User: Which surface of the target is this nanobody meant to cover? The target is a Pseudomonas pyridoxamine 5'-phosphate oxidase family protein.

Target: MIEITADMEVIIKQAILSSVVTFNENGTPNVSLKASLTVVSGGLYFIDIASPQTILNLRLNPAVEINVIDITQRRGYRFKGRALILLSNEDEFLVIANWVRAANGPEHPVHHVIKIEATSITPLLSPARVYGQSSSKSK

Starting nanobody: EVQLVESGGGLVQAGGSLRLFCAASGFTLRNSPIAWLRQAPGKRREWVALITPEGGTNYADSVKDRFTISRDNAKNTVSLQMNSLKPEDTAIYFCARLMRGMTLLWGQGTQVTVSS

This is the structural model for those sequences.
Amino acid sequence: MIEITADMEVIIKQAILSSVVTFNENGTPNVSLKASLTVVSGGLYFIDIASPQTILNLRLNPAVEINVIDITQRRGYRFKGRALILLSNEDEFLVIANWVRAANGPEHPVHHVIKIEATSITPLLSPARVYGQSSSKSK
Amino acid sequence: EVQLVESGGGLVQAGGSLRLFCAASGFTLRNSPIAWLRQAPGKRREWVALITPEGGTNYADSVKDRFTISRDNAKNTVSLQMNSLKPEDTAIYFCARLMRGMTLLWGQGTQVTVSS
Repeated sequence: MIEITADMEVIIKQAILSSVVTFNENGTPNVSLKASLTVVSGGLYFIDIASPQTILNLRLNPAVEINVIDITQRRGYRFKGRALILLSNEDEFLVIANWVRAANGPEHPVHHVIKIEATSITPLLSPARVYGQSSSKSK
Repeated sequence: EVQLVESGGGLVQAGGSLRLFCAASGFTLRNSPIAWLRQAPGKRREWVALITPEGGTNYADSVKDRFTISRDNAKNTVSLQMNSLKPEDTAIYFCARLMRGMTLLWGQGTQVTVSS
């Protein structure tokens, strides 16, 4: 398992949204946006409420890519890995689901909790950030 | 070394009350969701109650209106007030810490025994 660094956790939090990419059965891409991406013990988790295509895709092919971008800093990370859909009777599922319900109401749906086992992590940098950083140093 | 320590368990007659405490050492509970779970002999662990950093709460249906979870940030504790206890509430009670990163840290547990 690849280590999730402190900088990665900061960027995940500051990005607010992540793009979750899965493969449709016919090999075309599917993208959904998630506000619930977080880090637990070196792994990534997100909550699914209303992305049935994402869940269907992950059951057939667990390959996943997740992109996070901090718009203010114009940088982020690409996480590639494998998804695991937690069973509803696991302790982690129970705590996470009832945390969501405590925050949003006792009837708030939590259909799936997905753990991501990252196999590759690469930084995402925008050219505008690189130019701005160079200008800062030259002054 | 971070840990959670449960206390306040014991033997009580049906209809009685107990107050459990979950104390944290090595870290502060102020920003952590805290859950209580319980495990009766020969049964699977089940969720009991949860409190968020913002004060939101959620309870299992079986304990709703009888149990109250609360937080005391000054004492760095979470408590579970258990009223109208029934024999089926007999279990080892655990507190678990949930961080913003969804990390679970378990305490050792405290035994609650409700006799009829």

Advisor: The modelled site spans a helix, neighbouring strands and loops, and the N-terminus. All structures and binding outcomes here are computed, not measured. Numbering runs sequentially along each chain, without an antibody scheme. Each trial mutates the incumbent, the best binder so far.

User: The start has no reliable pose, so its contacts are unknown. True or false: L104D, in CDR3, would outperform it.

Advisor: False, it is predicted to underperform. It still lacks a dependable pose, so contacts cannot explain why.

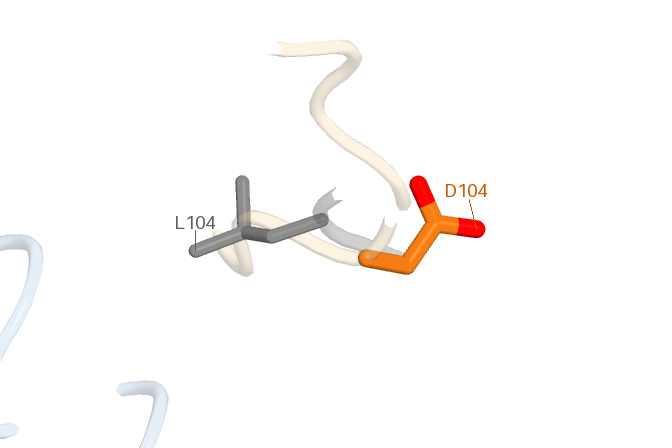
L104D has no target residue near enough to draw; close-ups show old side chains gray, new ones orange and target residues blue. Only one of the repeated predictions is pictured each time, with dashes for its possible hydrogen bonds; the description keeps to bonds found in a majority of the models.

User: Does M102G, also in CDR3, gain or lose affinity?

Advisor: It gains greatly in predicted affinity and becomes the incumbent. A pose emerges, with G102 grazing target E92 and K115. Glycine may let this version of the loop settle.

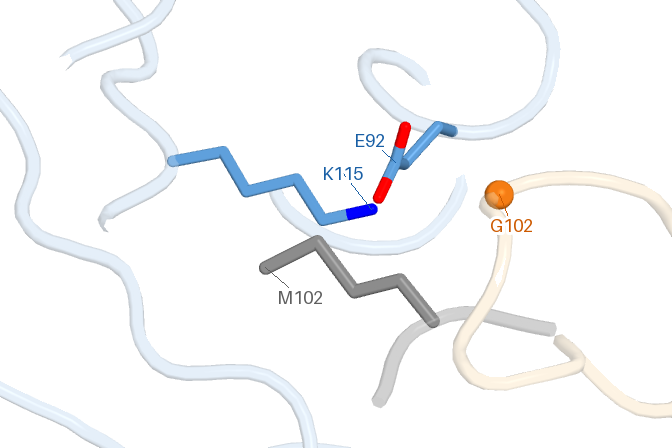
M102G with target E92 and K115.

User: Categorise L98V with G102M. In CDR3, L98 packs against target E92 and V95, its backbone hydrogen-bonding to S41, while G102 grazes target E92 and K115.

Advisor: Strongly affinity-reducing, as modelled. The pose becomes uncertain again. Undoing the glycine plausibly contributes, though both mutations arrive together.

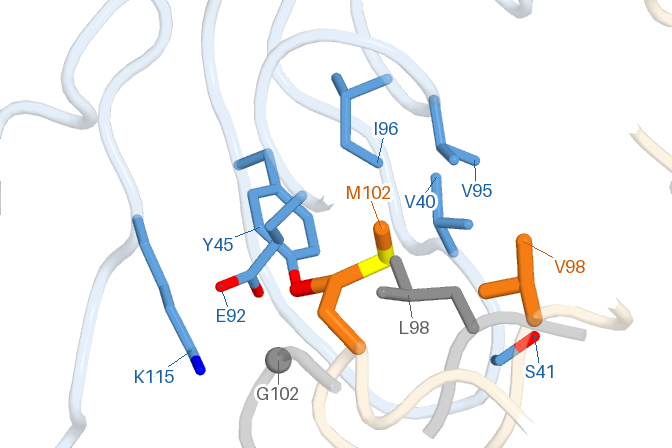
L98V and G102M with target S41, E92, V95 and K115.

User: What is the net effect of G101S? This CDR3 glycine just brushes target K115.

Advisor: A predicted gain, so it is carried forward. S101 lightly touches target E92 and K115, which explains little; serine may restrain the loop.

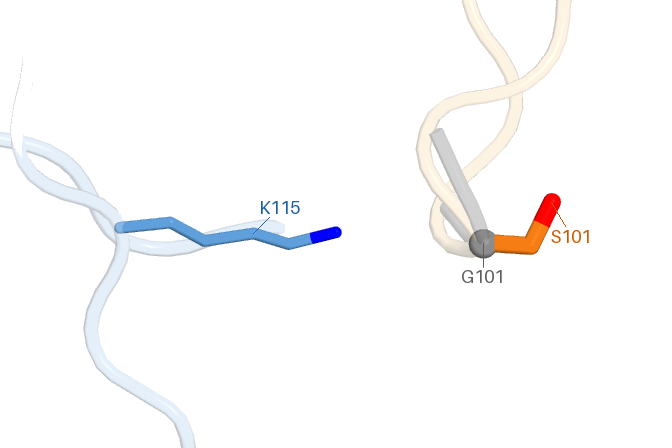
G101S with target K115.

User: True or false: L98P would outperform the incumbent. L98 now contacts target S41, E92, V95 and I96.

Advisor: False, predicted binding is far weaker. Proline meets target V40, V95 and I96, but the S41 hydrogen bond disappears, as does binder R100's backbone bond to target K115. Its rigid ring probably shifts this particular loop.

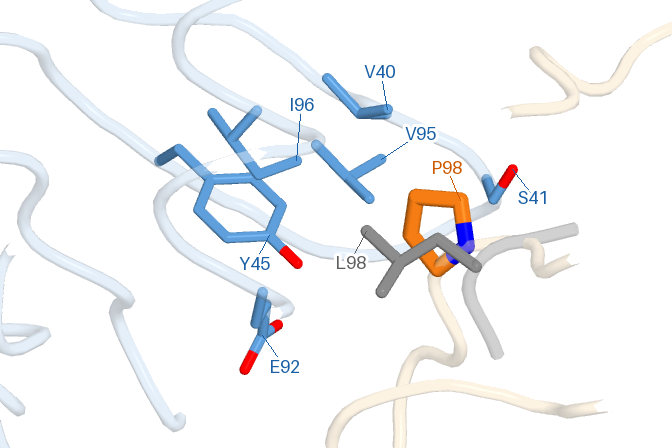
L98P with target V40, S41, V95 and I96.

User: CDR2's N58 hydrogen-bonds to target N98 and lies against R101 and A102. Does N58R gain or lose affinity?

Advisor: It loses heavily in the prediction. Arginine keeps the hydrogen bond but brings positive charge near target R101, suggesting repulsion. Some CDR3 contacts also vanish.

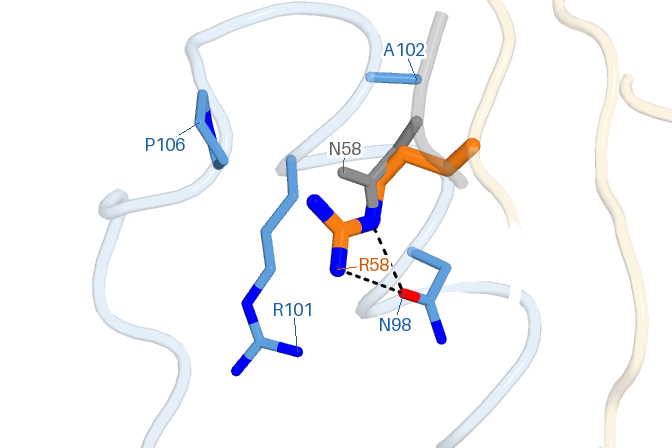
N58R with target N98, R101 and A102.

User: Categorise P33S. This CDR1 proline rests against target V40 and W99.

Advisor: Affinity-reducing, by prediction. Serine hydrogen-bonds to target W99, which apparently fails to repay the lost nonpolar packing.

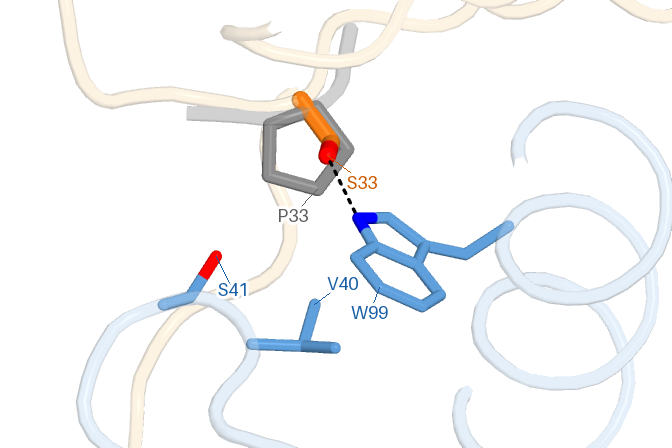
P33S with target V40, S41 and W99.

User: What is the net effect of M99T with R100S, in CDR3? M99 skims target S41. R100 packs against target M1 and G42 and hydrogen-bonds to I2, G42 and K115.

Advisor: A net loss in computed binding. T99 still skims target S41, while S100 only brushes target M1, S41 and K115. The missing hydrogen bonds may matter, but neither mutation is isolated.

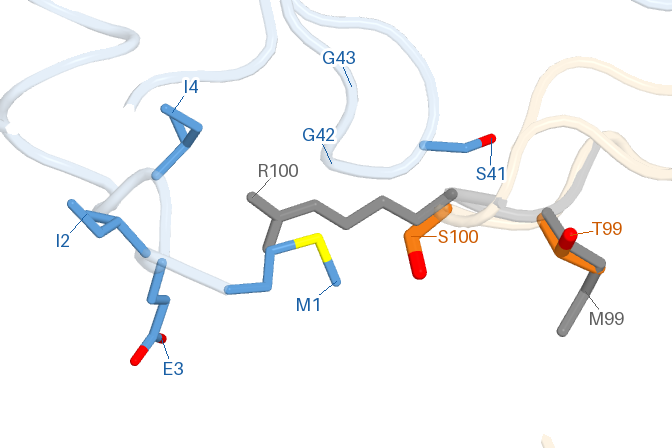
M99T and R100S with target M1, I2, S41 and G42.

User: True or false: L104F would outperform the incumbent. L104 sits against target D91.

Advisor: False, it is expected to bind far worse. Phenylalanine reaches target D91, E92 and V95, so contact loss is no explanation. A bulky ring may suit this acidic patch poorly.

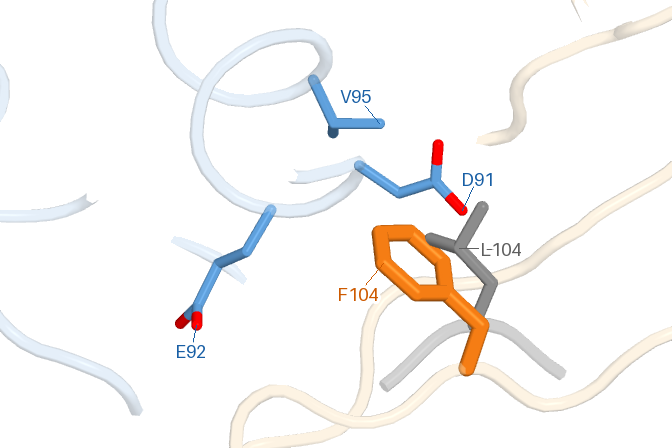
L104F with target D91, E92 and V95.

User: Does combining E54Y, T57D and N58Q in CDR2 with S101R gain or lose affinity? E54 forms a salt bridge with target K13, T57 grazes target A102, N58 bonds to target N98, and S101 brushes target E92 and K115.

Advisor: It loses predicted affinity. Y54 trades the salt bridge for packing against target W99, and Q58 packs without the hydrogen bond. D57 and the new arginine make only glancing contact. Either lost polar interaction could contribute.

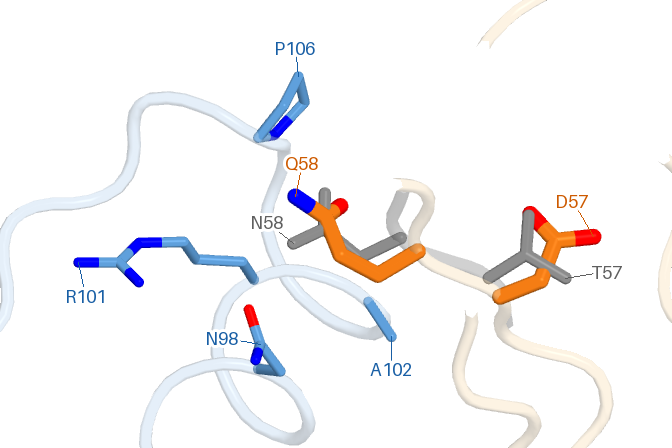
N58Q and T57D with target N98, R101, A102 and P106.

User: Categorise N58S with G102L. N58 contacts target N98, R101 and A102; G102 skims target E92 and K115.

Advisor: Strongly affinity-reducing in the model, with no trustworthy pose. Serine may be too short for the hydrogen bond, or leucine may crowd the current loop.

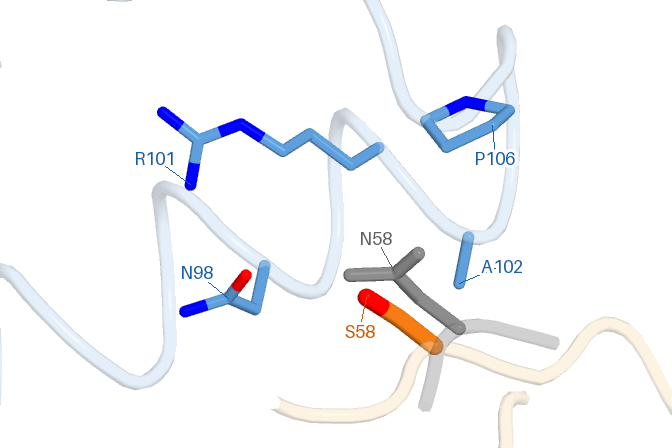
N58S with target N98, R101 and A102.

User: What is the net effect of G102R alone, at that same lightly touching glycine?

Advisor: A large predicted loss. Arginine forms salt bridges with target E90 and E92, yet binder R100 loses its bonds to target G42 and K115. The new pairing seems to pull the loop off its anchors.

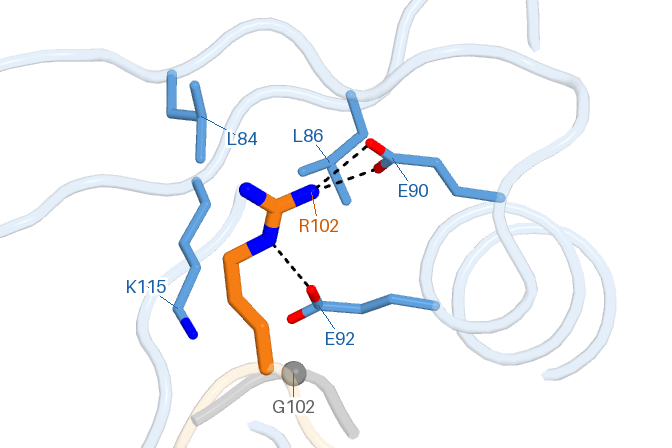
G102R with target L84, E90, E92 and K115.

User: True or false: P33A, L98P, R100S and G102M together would outperform the incumbent. On the target, the old residues respectively touch V40 and W99; S41 and the helix; the N-terminus, G42 and K115; and, faintly, E92 and K115.

Advisor: True, it is predicted to bind better, and all four are kept. A33's backbone bonds to target S41, P98 packs against target V40, S41 and V95, and M102 lies on target R82, L84 and E117. S100 touches only lightly, while binder R97 gains a bond to target S41's backbone. Three of these mutations appear in earlier losing variants, so the loops probably rearrange jointly, with no single mutation earning the credit.

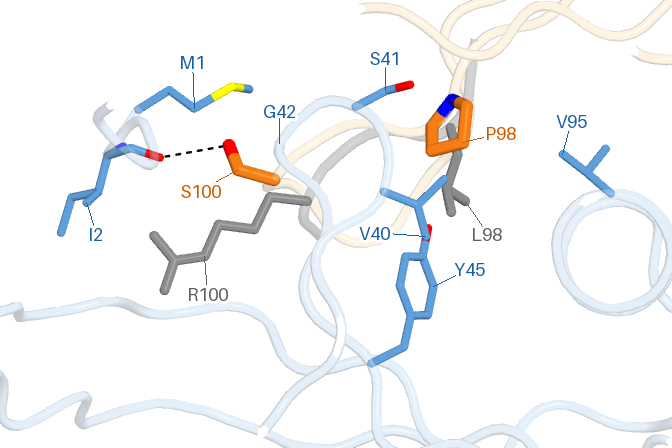
R100S and L98P with target M1, V40, S41 and V95.

User: Does S32I with M99T gain or lose affinity? CDR1's S32 grazes target S41, and M99's backbone now bonds to target K115.

Advisor: It gains predicted affinity, and both are carried forward. I32 packs against target S41, while T99 keeps the backbone bond. Isoleucine's fuller contact may help, but the effects are not separated.

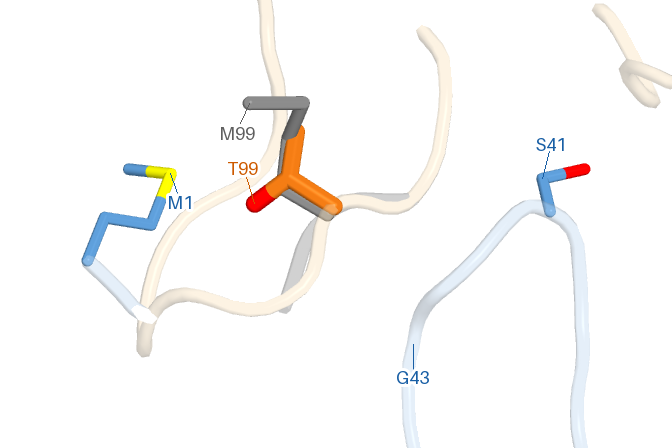
M99T with target M1, S41 and G43.

User: Categorise G55D. This CDR2 glycine has no lasting target contact.

Advisor: About affinity-neutral, as computed, so the incumbent stays. Aspartate finds no steady partner either and probably faces solvent.

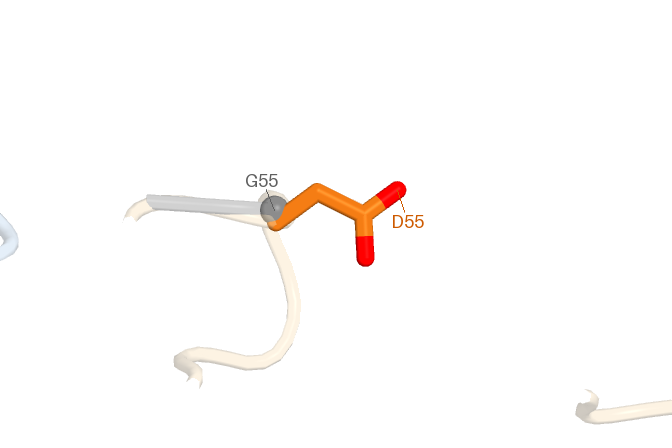
G55D, with no target residue close enough to show.

User: What is the net effect of L50W? CDR2's L50 nestles against target V95, N98 and W99.

Advisor: A large loss in predicted binding, and no reliable pose remains. Tryptophan is probably too big for this spot against the helix.

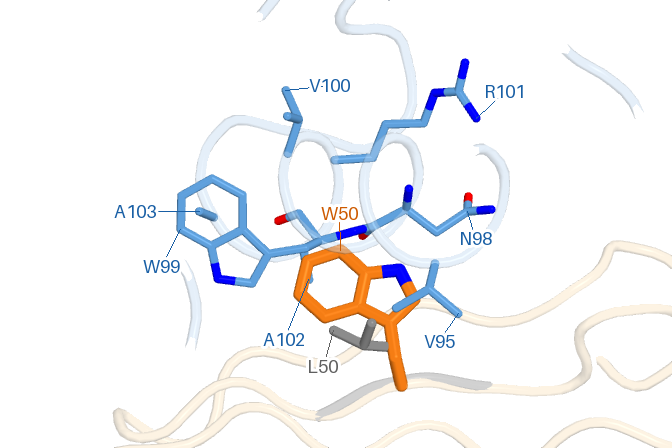
L50W laid onto the incumbent's pose, with target V95, N98 and W99.

User: True or false: S100R would outperform the incumbent. S100 now packs against target M1 and hydrogen-bonds to I2's backbone.

Advisor: False, it is predicted to underperform. Arginine keeps the packing but loses that bond, and binder M102 loses its contact with target A83 and backbone bond to E117. The remodelled loop apparently prefers the smaller residue.

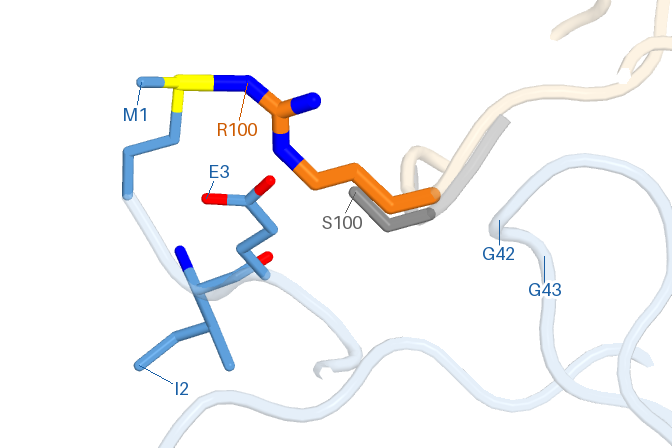
S100R with target M1, I2 and G42.

User: Which design is best overall, and what does this target want?

Advisor: The best carries S32I, P33A, L98P, M99T, R100S and G101S, with M102 restored, and is predicted to bind far better than the start.

Final nanobody: EVQLVESGGGLVQAGGSLRLFCAASGFTLRNIAIAWLRQAPGKRREWVALITPEGGTNYADSVKDRFTISRDNAKNTVSLQMNSLKPEDTAIYFCARPTSSMTLLWGQGTQVTVSS

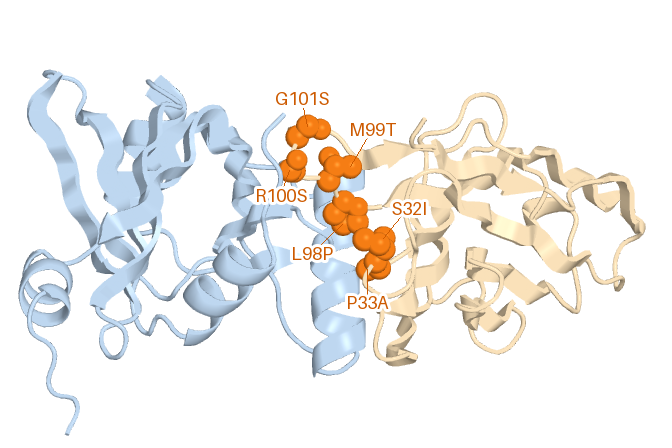
The final complex, with target pale blue, binder pale orange and side chains changed from the start as orange spheres.

The predictions favor covering the target helix with nonpolar binder residues: A35, L50 and P98 against target V95, and W47 against target L94. Binder R45 pairs with target D91, which binder L37, L104 and W106 surround, and neutral N58 hydrogen-bonds to target N98.

At target S41, they favor packing from binder I32 and hydrogen bonds from A33 and R97. Small polar residues suit binder positions 99 to 101, with backbone bonds to target K115 and a bond to I2, while M102 covers the target strands. These CDR3 preferences depend on their neighbours and are best adopted together.

The predictions disfavor aromatic bulk at binder positions 50 and 104, positive charge at 58, and new salt bridges that cost the loop its hydrogen bonds.